User: How does a small helical binder grip a site that mixes aromatic rings and a glycine-lined stretch of helix with hydroxyls and charges? The target is an Activator of Hsp90 ATPase 1 family protein from Flavobacteriaceae, possibly one domain of it.

Target: MIPIVVKIETNASKEKIWQAITEVNQMTKWFFEKIPDFEAKVGFETSFNVKSTTRDFYHQWKVKEVMLYERISYAWNYKDIIGESLSVFEIEDVDGKSILTISCFGLESLPKNIPEFTRESCLGGWNYFANRLKEYLEK

Starting binder: MSREEAEEEFERILEKYEEAGLDDEELRRELYDFLSKEFPEMIYLFLIHEDPEEYVEKIREFLRRR

Backbone model:
Amino acid sequence: MIPIVVKIETNASKEKIWQAITEVNQMTKWFFEKIPDFEAKVGFETSFNVKSTTRDFYHQWKVKEVMLYERISYAWNYKDIIGESLSVFEIEDVDGKSILTISCFGLESLPKNIPEFTRESCLGGWNYFANRLKEYLEK
Amino acid sequence: MSREEAEEEFERILEKYEEAGLDDEELRRELYDFLSKEFPEMIYLFLIHEDPEEYVEKIREFLRRR
């Protein structure tokens, strides 16, 4: 299956981007407000519940890879729901600007009958968060 | 569904809410049902926003841009 991929181009430094995506007090300003903690450390786990219209989505994340200022990835699953995706954040310099690429792999492993897990919904969500992150970085 | 039809349906749901025909939970459910049929790309809003003021405005912006 083709992963979801969204990209942000910004004048913000790789260090500022890294801080925005790994410091919980910044993450809650552009990402989920309910993230309780976060550390860019392999094996770090966090969880938080989001109640949608039809059910609880108890998010469970586990950090898989960390390359300071370049790449972080974490597994993303939900309590009592089968399947797991992998979110990958990669930062690179291109022509004097920073490019952040967000890739989401493994959506096909999640249940097909949950509207929140459709490719369309997930792409909408990542585009929404990417735009908020870009605005956050450029303020 | 056309852009105009979508805006009309959205406003019809809002009118029920504003005129006390729906409470917050019922509004959320009607908008969820509408969006899951016509605009599944917007379902993510219900994972992010709990308050009607927030998700209603995002839906309005989305429909106007189309």
């Amino acid at each position: 299956m083709i992963p979801i991929v969204v990209k942000i181009e910004t004048n913000a430094s790789k260090e500022k981007i890294w801080q925005a995506i790994t410091e919980v007090n910044q993450m809650t300003k552009w990402f989920f407000e309910k993230i309780p903690d976060f550390e860019a450390k392999v094996g770090f786990e966090t969880s938080f519940n989001v109640k949608s219209t039809t059910r609880d989505f108890y998010h469970q994340w586990k950090v898989k890879e960390v390359m300071l200022y370049e790449r972080i990835s974490y597994a993303w699953n939900y309590k009592d729901i089968i399947g797991e995706s992998l979110s990958v954040f990669e930062i690179e310099d291109v022509d004097g600007k920073s490019i952040l690429t967000i890739s989401c792999f493994g959506l096909e492993s999640l249940p097909k009958n949950i509207p929140e897990f459709t490719r369309e919904s997930c792409l909408g969500g990542w585009n929404y968060f990417a735009n908020r992150l870009k605005e956050y970085l450029e303020k | 569904m056309s852009r105009e039809e979508a805006e009309e349906e959205f406003e019809r749901i809002l009118e029920k809410y504003e005129e006390a025909g729906l409470d917050d939970e019922e509004l959320r459910r009607e908008l969820y049902d509408f969006l899951s049929k016509e605009f599944p790309e917007m379902i993510y809003l219900f994972l992010i926003h709990e308050d009607p003021e927030e998700y209603v405005e995002k839906i309005r912006e989305f429909l106007r841009r189309r």

Model: It has to cover nonpolar surface without stranding polar groups away from water or a partner. Every structure and binding effect here is computed rather than measured.

Initially, the binder's helix 2 meets target T53, T54, P115 and E116, while helix 3 spans target V50, F57 and the stretch from P115 to F129. The following loop reaches target Y128 and K34. Each design edits the template, meaning the best binder so far, and residues belong to the binder unless marked as the target's.

User: Tell me whether Y32F+P40V+E41D affects binding.

Model: It seems to: predicted binding weakens. In the template, Y32 in helix 2 hydrogen-bonds to target E116, while P40 and E41 in helix 3 rest against target E120. Phenylalanine lacks the hydroxyl, but this design has no reliable placement on the target, so the cause remains open.

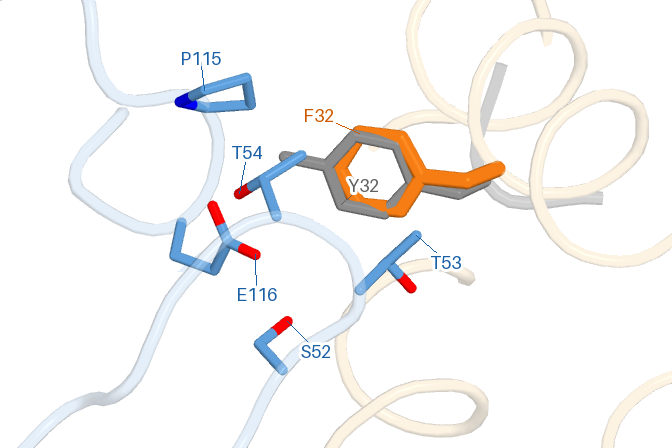
Y32F in the template's pose near target T53, P115 and E116, with the old side chain gray, the new one orange and target residues blue. Here and below, any dashes link polar atoms that lie close in one sampled model; the text goes by what most predictions agree on, which may be fewer bonds.

User: I claim E11N+E26A+Y44N binds better than the template. Agree or disagree?

Model: Disagree; it is predicted to be about equal. Positions 11 and 26, in helices 1 and 2, make no lasting contact. Y44 in helix 3 covers target G124, G125 and Y128, whereas N44 hydrogen-bonds to the backbone of target E116 and S121. These bonds, with L45 now against target Y128, may offset the lost ring. The template stays.

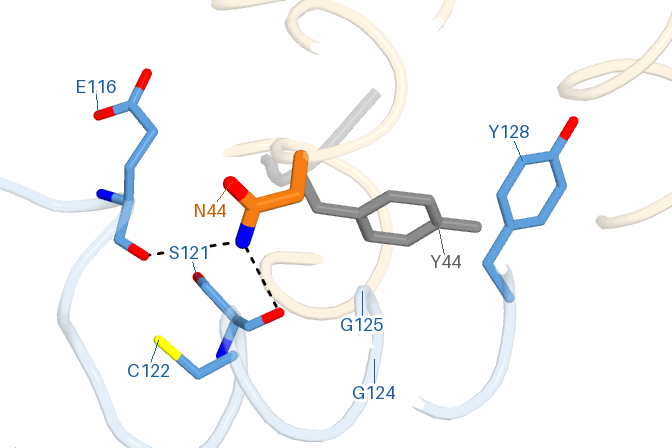
Y44N beside target E116, S121, G124, G125 and Y128.

User: Is Y44F+F46V going to bind worse?

Model: No, about equally in the prediction, so neither edit is kept. F44 covers the same target glycines and Y128 as tyrosine. F46, also in helix 3, only grazes target K51 to T53, so valine may have little to lose here.

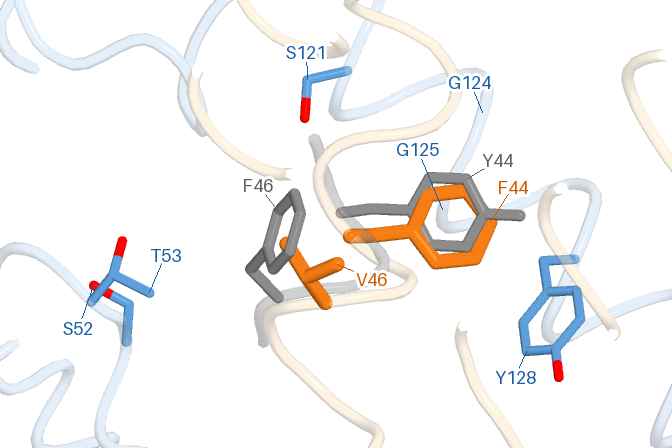
Y44F+F46V near target S52, T53, G124, G125 and Y128.

User: How does Y44E+F46R affect the thermodynamic favourability of binding?

Model: It is predicted to go down. Two aromatic residues become charged, and no dependable bound arrangement emerges. Stripping water from glutamate over target G124, G125 and Y128 could be costly, though R46 may contribute.

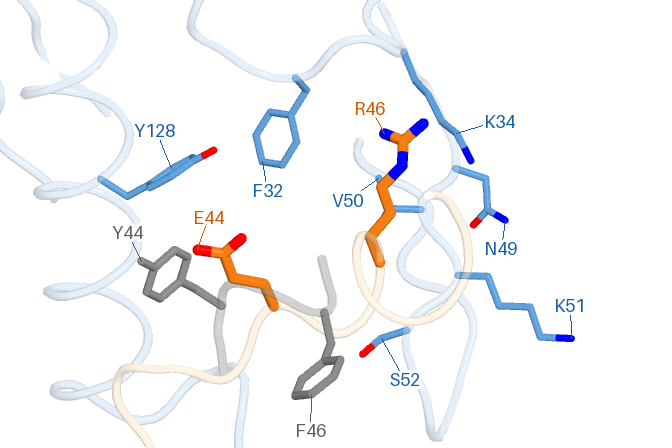
Y44E+F46R in the template's pose near target F32, K34, V50, K51 and Y128.

User: Does Y44R+F46Q affect binding?

Model: Apparently so: modelled binding weakens. The new contacts are uncertain, but a positive charge may suit the target's glycine patch no better than a negative one. Again, position 46 changes too.

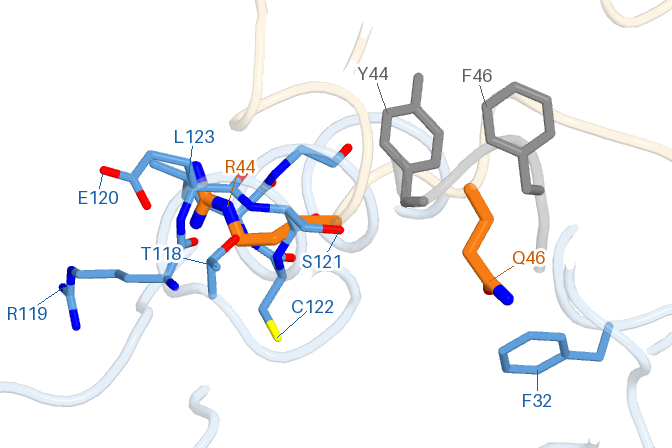
Y44R+F46Q in the template's pose near target F32, E120, S121 and G124.

User: Y44R+F46I+I48V is a better binder than the template. Agree?

Model: Disagree; it is expected to bind worse. Besides introducing arginine at 44 and removing the ring at 46, it shortens I48, the helix 3 residue lying against target Y128 and F129. Without a trustworthy pose, these effects are hard to untangle.

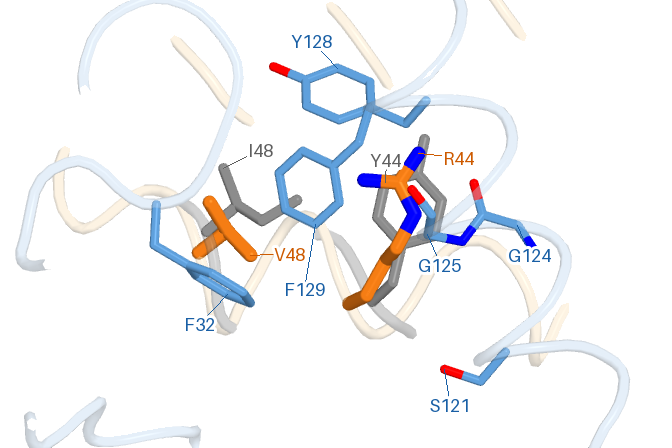
Y44R+I48V in the template's pose near target G124, G125, Y128 and F129.

User: Will E41G+Y44F bind worse?

Model: No, it is predicted to bind better, and becomes the template. F44 retains the backbone hydrogen bond to target S121 and covers target G124, G125 and Y128. E41 leans on target E120, whereas G41 only skims that area. Removing an acid beside another acid plausibly relieves repulsion, although neither edit is tested alone.

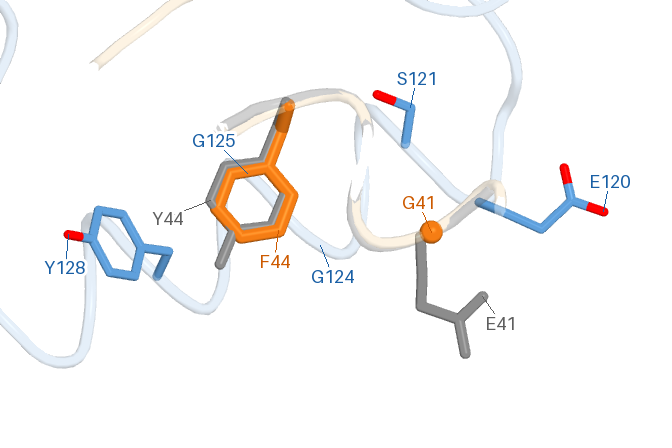
E41G+Y44F beside target E120, S121, G124, G125 and Y128.

User: What happens to the favourability of binding with R28W+F44V?

Model: It falls in the prediction. R28 in helix 2 brushes the target's K51 to T53 stretch, and F44 covers the glycine patch. Tryptophan may be too bulky, or valine may cover too little, but the design's placement is too uncertain to tell.

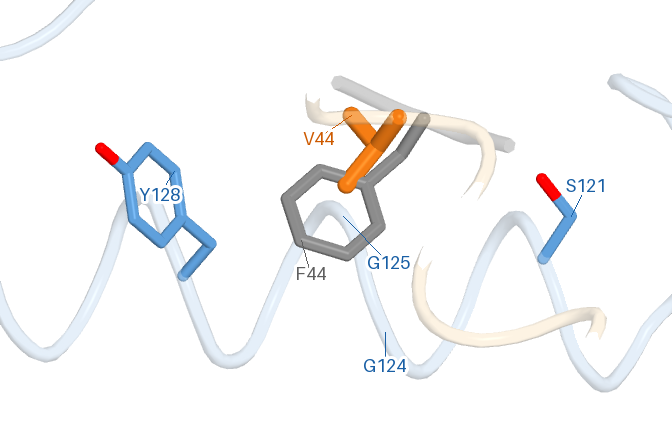
F44V near target S121, G124, G125 and Y128.

User: Tell me whether G41A+F46M+E50A changes binding.

Model: It seems to: computed binding weakens. Alanine cannot form the salt bridge from loop residue E50 to target K34. The design also adds a methyl near target E120 and replaces the ring at 46, and no clear pose shows which matters.

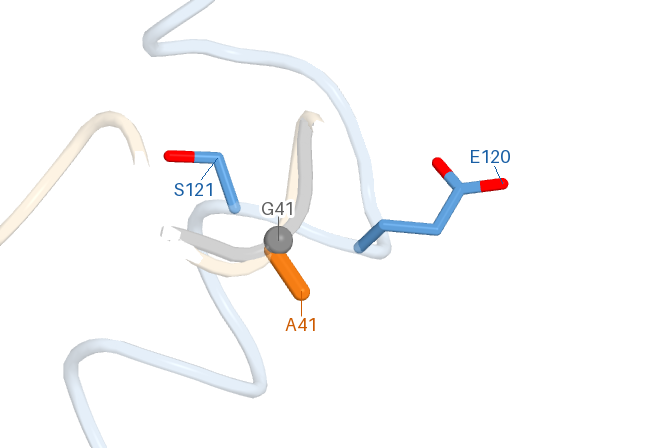
G41A beside target E120 and S121.

User: My claim is that Y32H+K37E+K58E beats the template. Agree?

Model: Agree; predicted binding improves, and all three edits carry forward. H32 keeps the hydrogen bond to target E116 while trading contact with target T53 and T54 for P115. In helix 4, E58 lies against target Y128 as lysine does but adds a hydrogen bond, plausibly because carboxylate accepts one readily from tyrosine. Position 37 in helix 2 stays out of the interface. No single edit can take the credit.

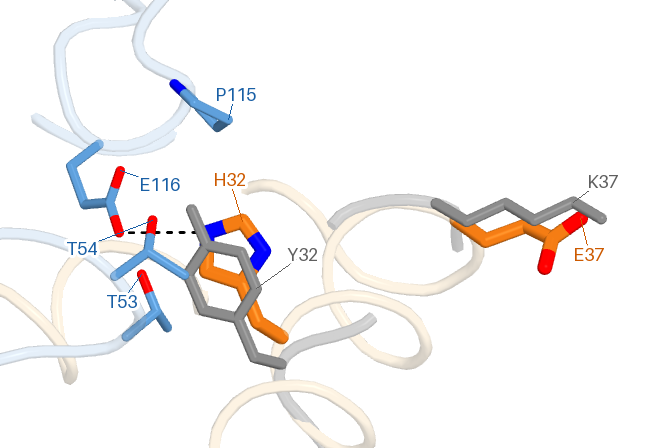
Y32H+K37E with target T53, T54, P115 and E116.

User: Is I48L+H49M going to bind worse?

Model: Yes, worse, by prediction. L48 touches target F32, Y128 and F129 just as isoleucine does. In the loop, M49 touches target Y128 but loses histidine's hydrogen bond to it. That loss is a plausible cause, though leucine's different shape may also count.

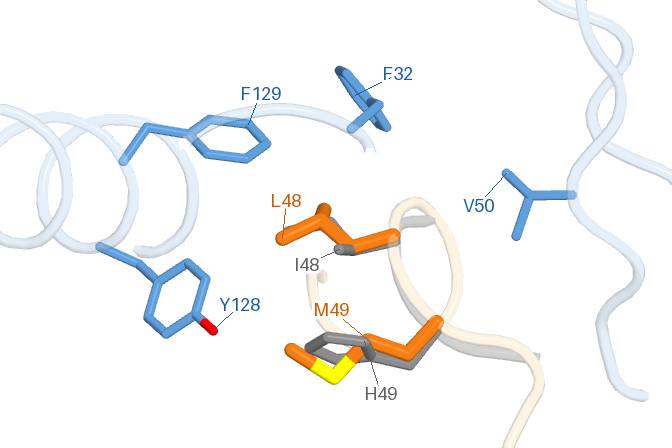
I48L+H49M near target F32, V50, Y128 and F129.

User: How is the favourability of binding affected by F46L+E58K?

Model: It is predicted to drop sharply. In the template, F46 rests on target E116 and E58 hydrogen-bonds to target Y128. Both interactions are at risk, but the design has no convincing bound pose to confirm either loss.

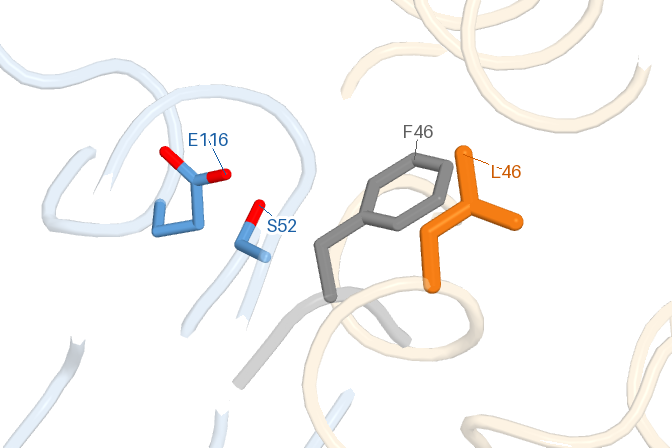
F46L beside target S52 and E116.

User: Does F44V+L47F affect binding?

Model: It doesn't appear to in the prediction, so the template stays. V44 loses the bond to target S121 and contact with G124, but reaches target F129. L47 in helix 3 meets target F57, E116 and F117; F47 exchanges the last for target F32, V50 and S52. The larger residue may compensate for the smaller.

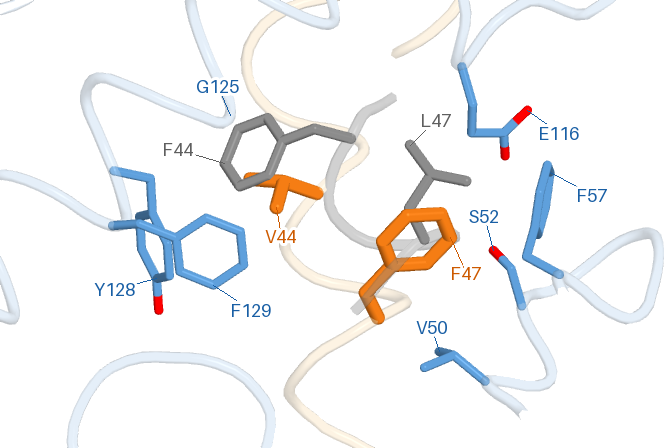
F44V+L47F among target V50, S52, F57, E116, Y128 and F129.

User: R28K+I43L binds better than the template. Agree or disagree?

Model: Agree; it is predicted to bind far better and becomes the template. R28 rests against target S52 and T53, while K28 keeps the latter contact and hydrogen-bonds to the target's S52 backbone. L43 in helix 3 meets target P115 and E116, as isoleucine does. Elsewhere, F46 gains contact with target T53, and the L47 backbone bonds to target H59. Together, the edits may seat the binder more snugly against this target loop.

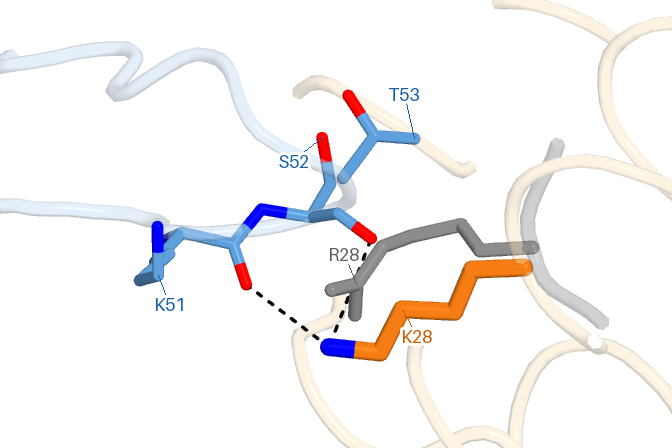
R28K beside target K51, S52 and T53.

User: Will R3E+E30R+L63F bind worse?

Model: No, about equally, as modelled. These positions, in helices 1, 2 and 4, have no persistent target contact before or after, which fits the result. The edits are not kept.

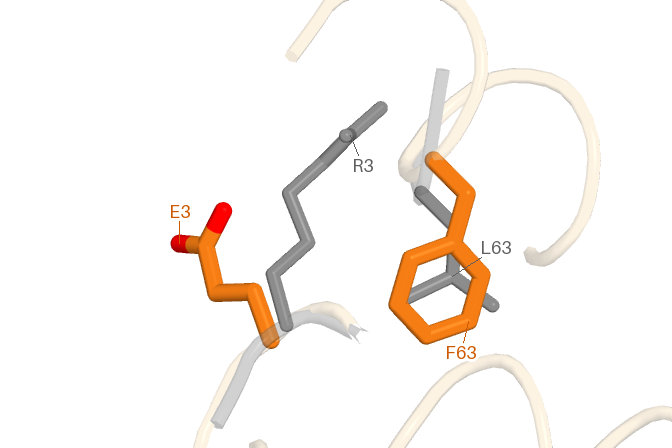
R3E+L63F, with no target residue close enough to draw.

User: What does H32Y+F44Y+I48V do to the favourability of binding?

Model: It goes down steeply in the prediction. Y32 still bonds to target E116, but Y44 lacks the backbone bond to target S121, and the shorter V48 no longer reaches target F32. F46 also loses its backbone bond to target S52 and its contact with target T53. Several small misfits may add up.

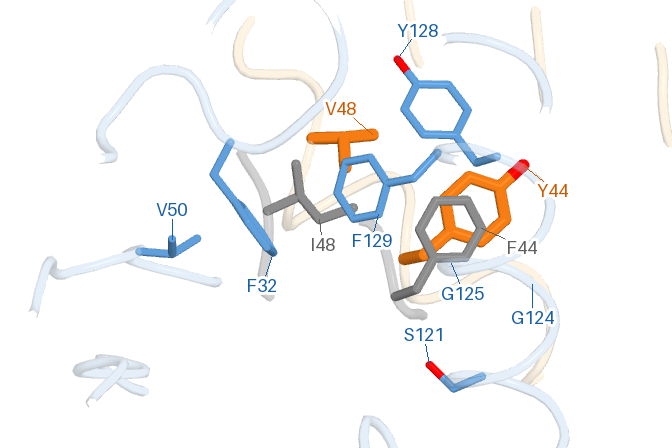
F44Y+I48V near target F32, S121, G124, G125, Y128 and F129.

User: Tell me whether F46V+D51E affects binding.

Model: It seems to: predicted binding weakens greatly. V46 still touches target S52 and E116, but loses the backbone bond to target S52 and the contact with T53. The bond from L47 to target H59 also goes. Loop position 51 has no lasting contact either way, which points suspicion at F46V.

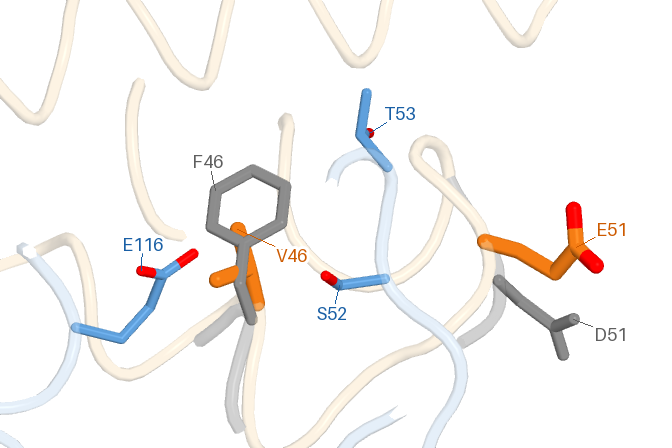
F46V+D51E with target S52, T53 and E116.

User: I claim E15R+F46V improves on the template. Agree?

Model: Disagree; it is expected to bind far worse. Position 15 in helix 1 lies outside the interface, and V46 loses the same interactions with target S52 and T53. Two large losses sharing F46V implicate that edit. Its tolerance in Y44F+F46V suggests the ring matters more once it sits firmly against this loop.

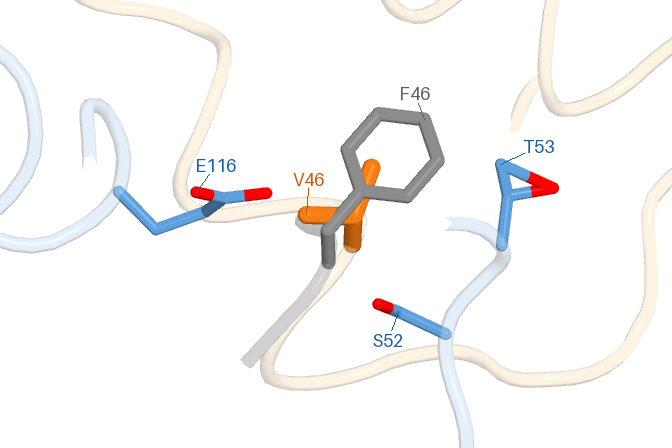
F46V beside target S52, T53 and E116.

User: Which design is best overall?

Model: The one carrying R28K+Y32H+K37E+E41G+I43L+Y44F+K58E. It is predicted to bind far better than the starting binder, with a confidently modelled interface.

Final binder: MSREEAEEEFERILEKYEEAGLDDEELKRELHDFLSEEFPGMLFLFLIHEDPEEYVEEIREFLRRR

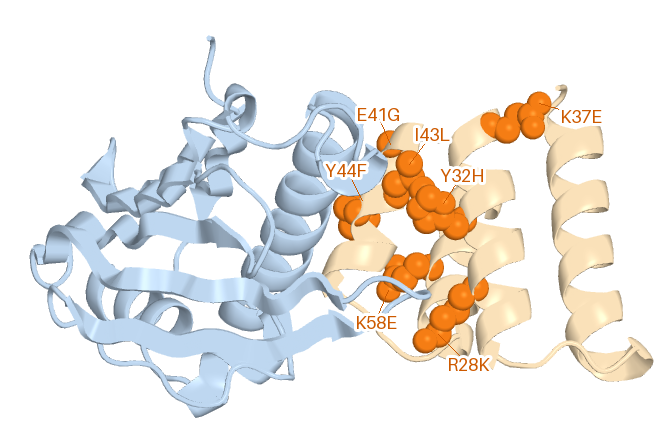
The final complex, with the target pale blue, the binder pale orange and side chains that differ from the start as orange spheres.

User: So what does this target want from a binder?

Model: The predictions favor a nonpolar face on helix 3: L43 against target P115 and E116, F44 over target G124, G125 and Y128, F46 against target S52 and T53, L47 on target F57 and F117, and I48 on target F32, Y128 and F129. Position 44 tolerates some smaller neutral residues when other contacts appear to compensate.

Around that face, they favor matched polar partners: K28 for the target's S52 backbone, H32 for target E116, H49 and E58 for target Y128, and E50 for target K34, with a small, uncharged G41 near target E120.

They argue against charge at 44, shrinking a well-seated F46, trimming I48, or removing the polar groups at 49, 50 and 58. Because the edits come in combinations, each single-position preference remains an inference.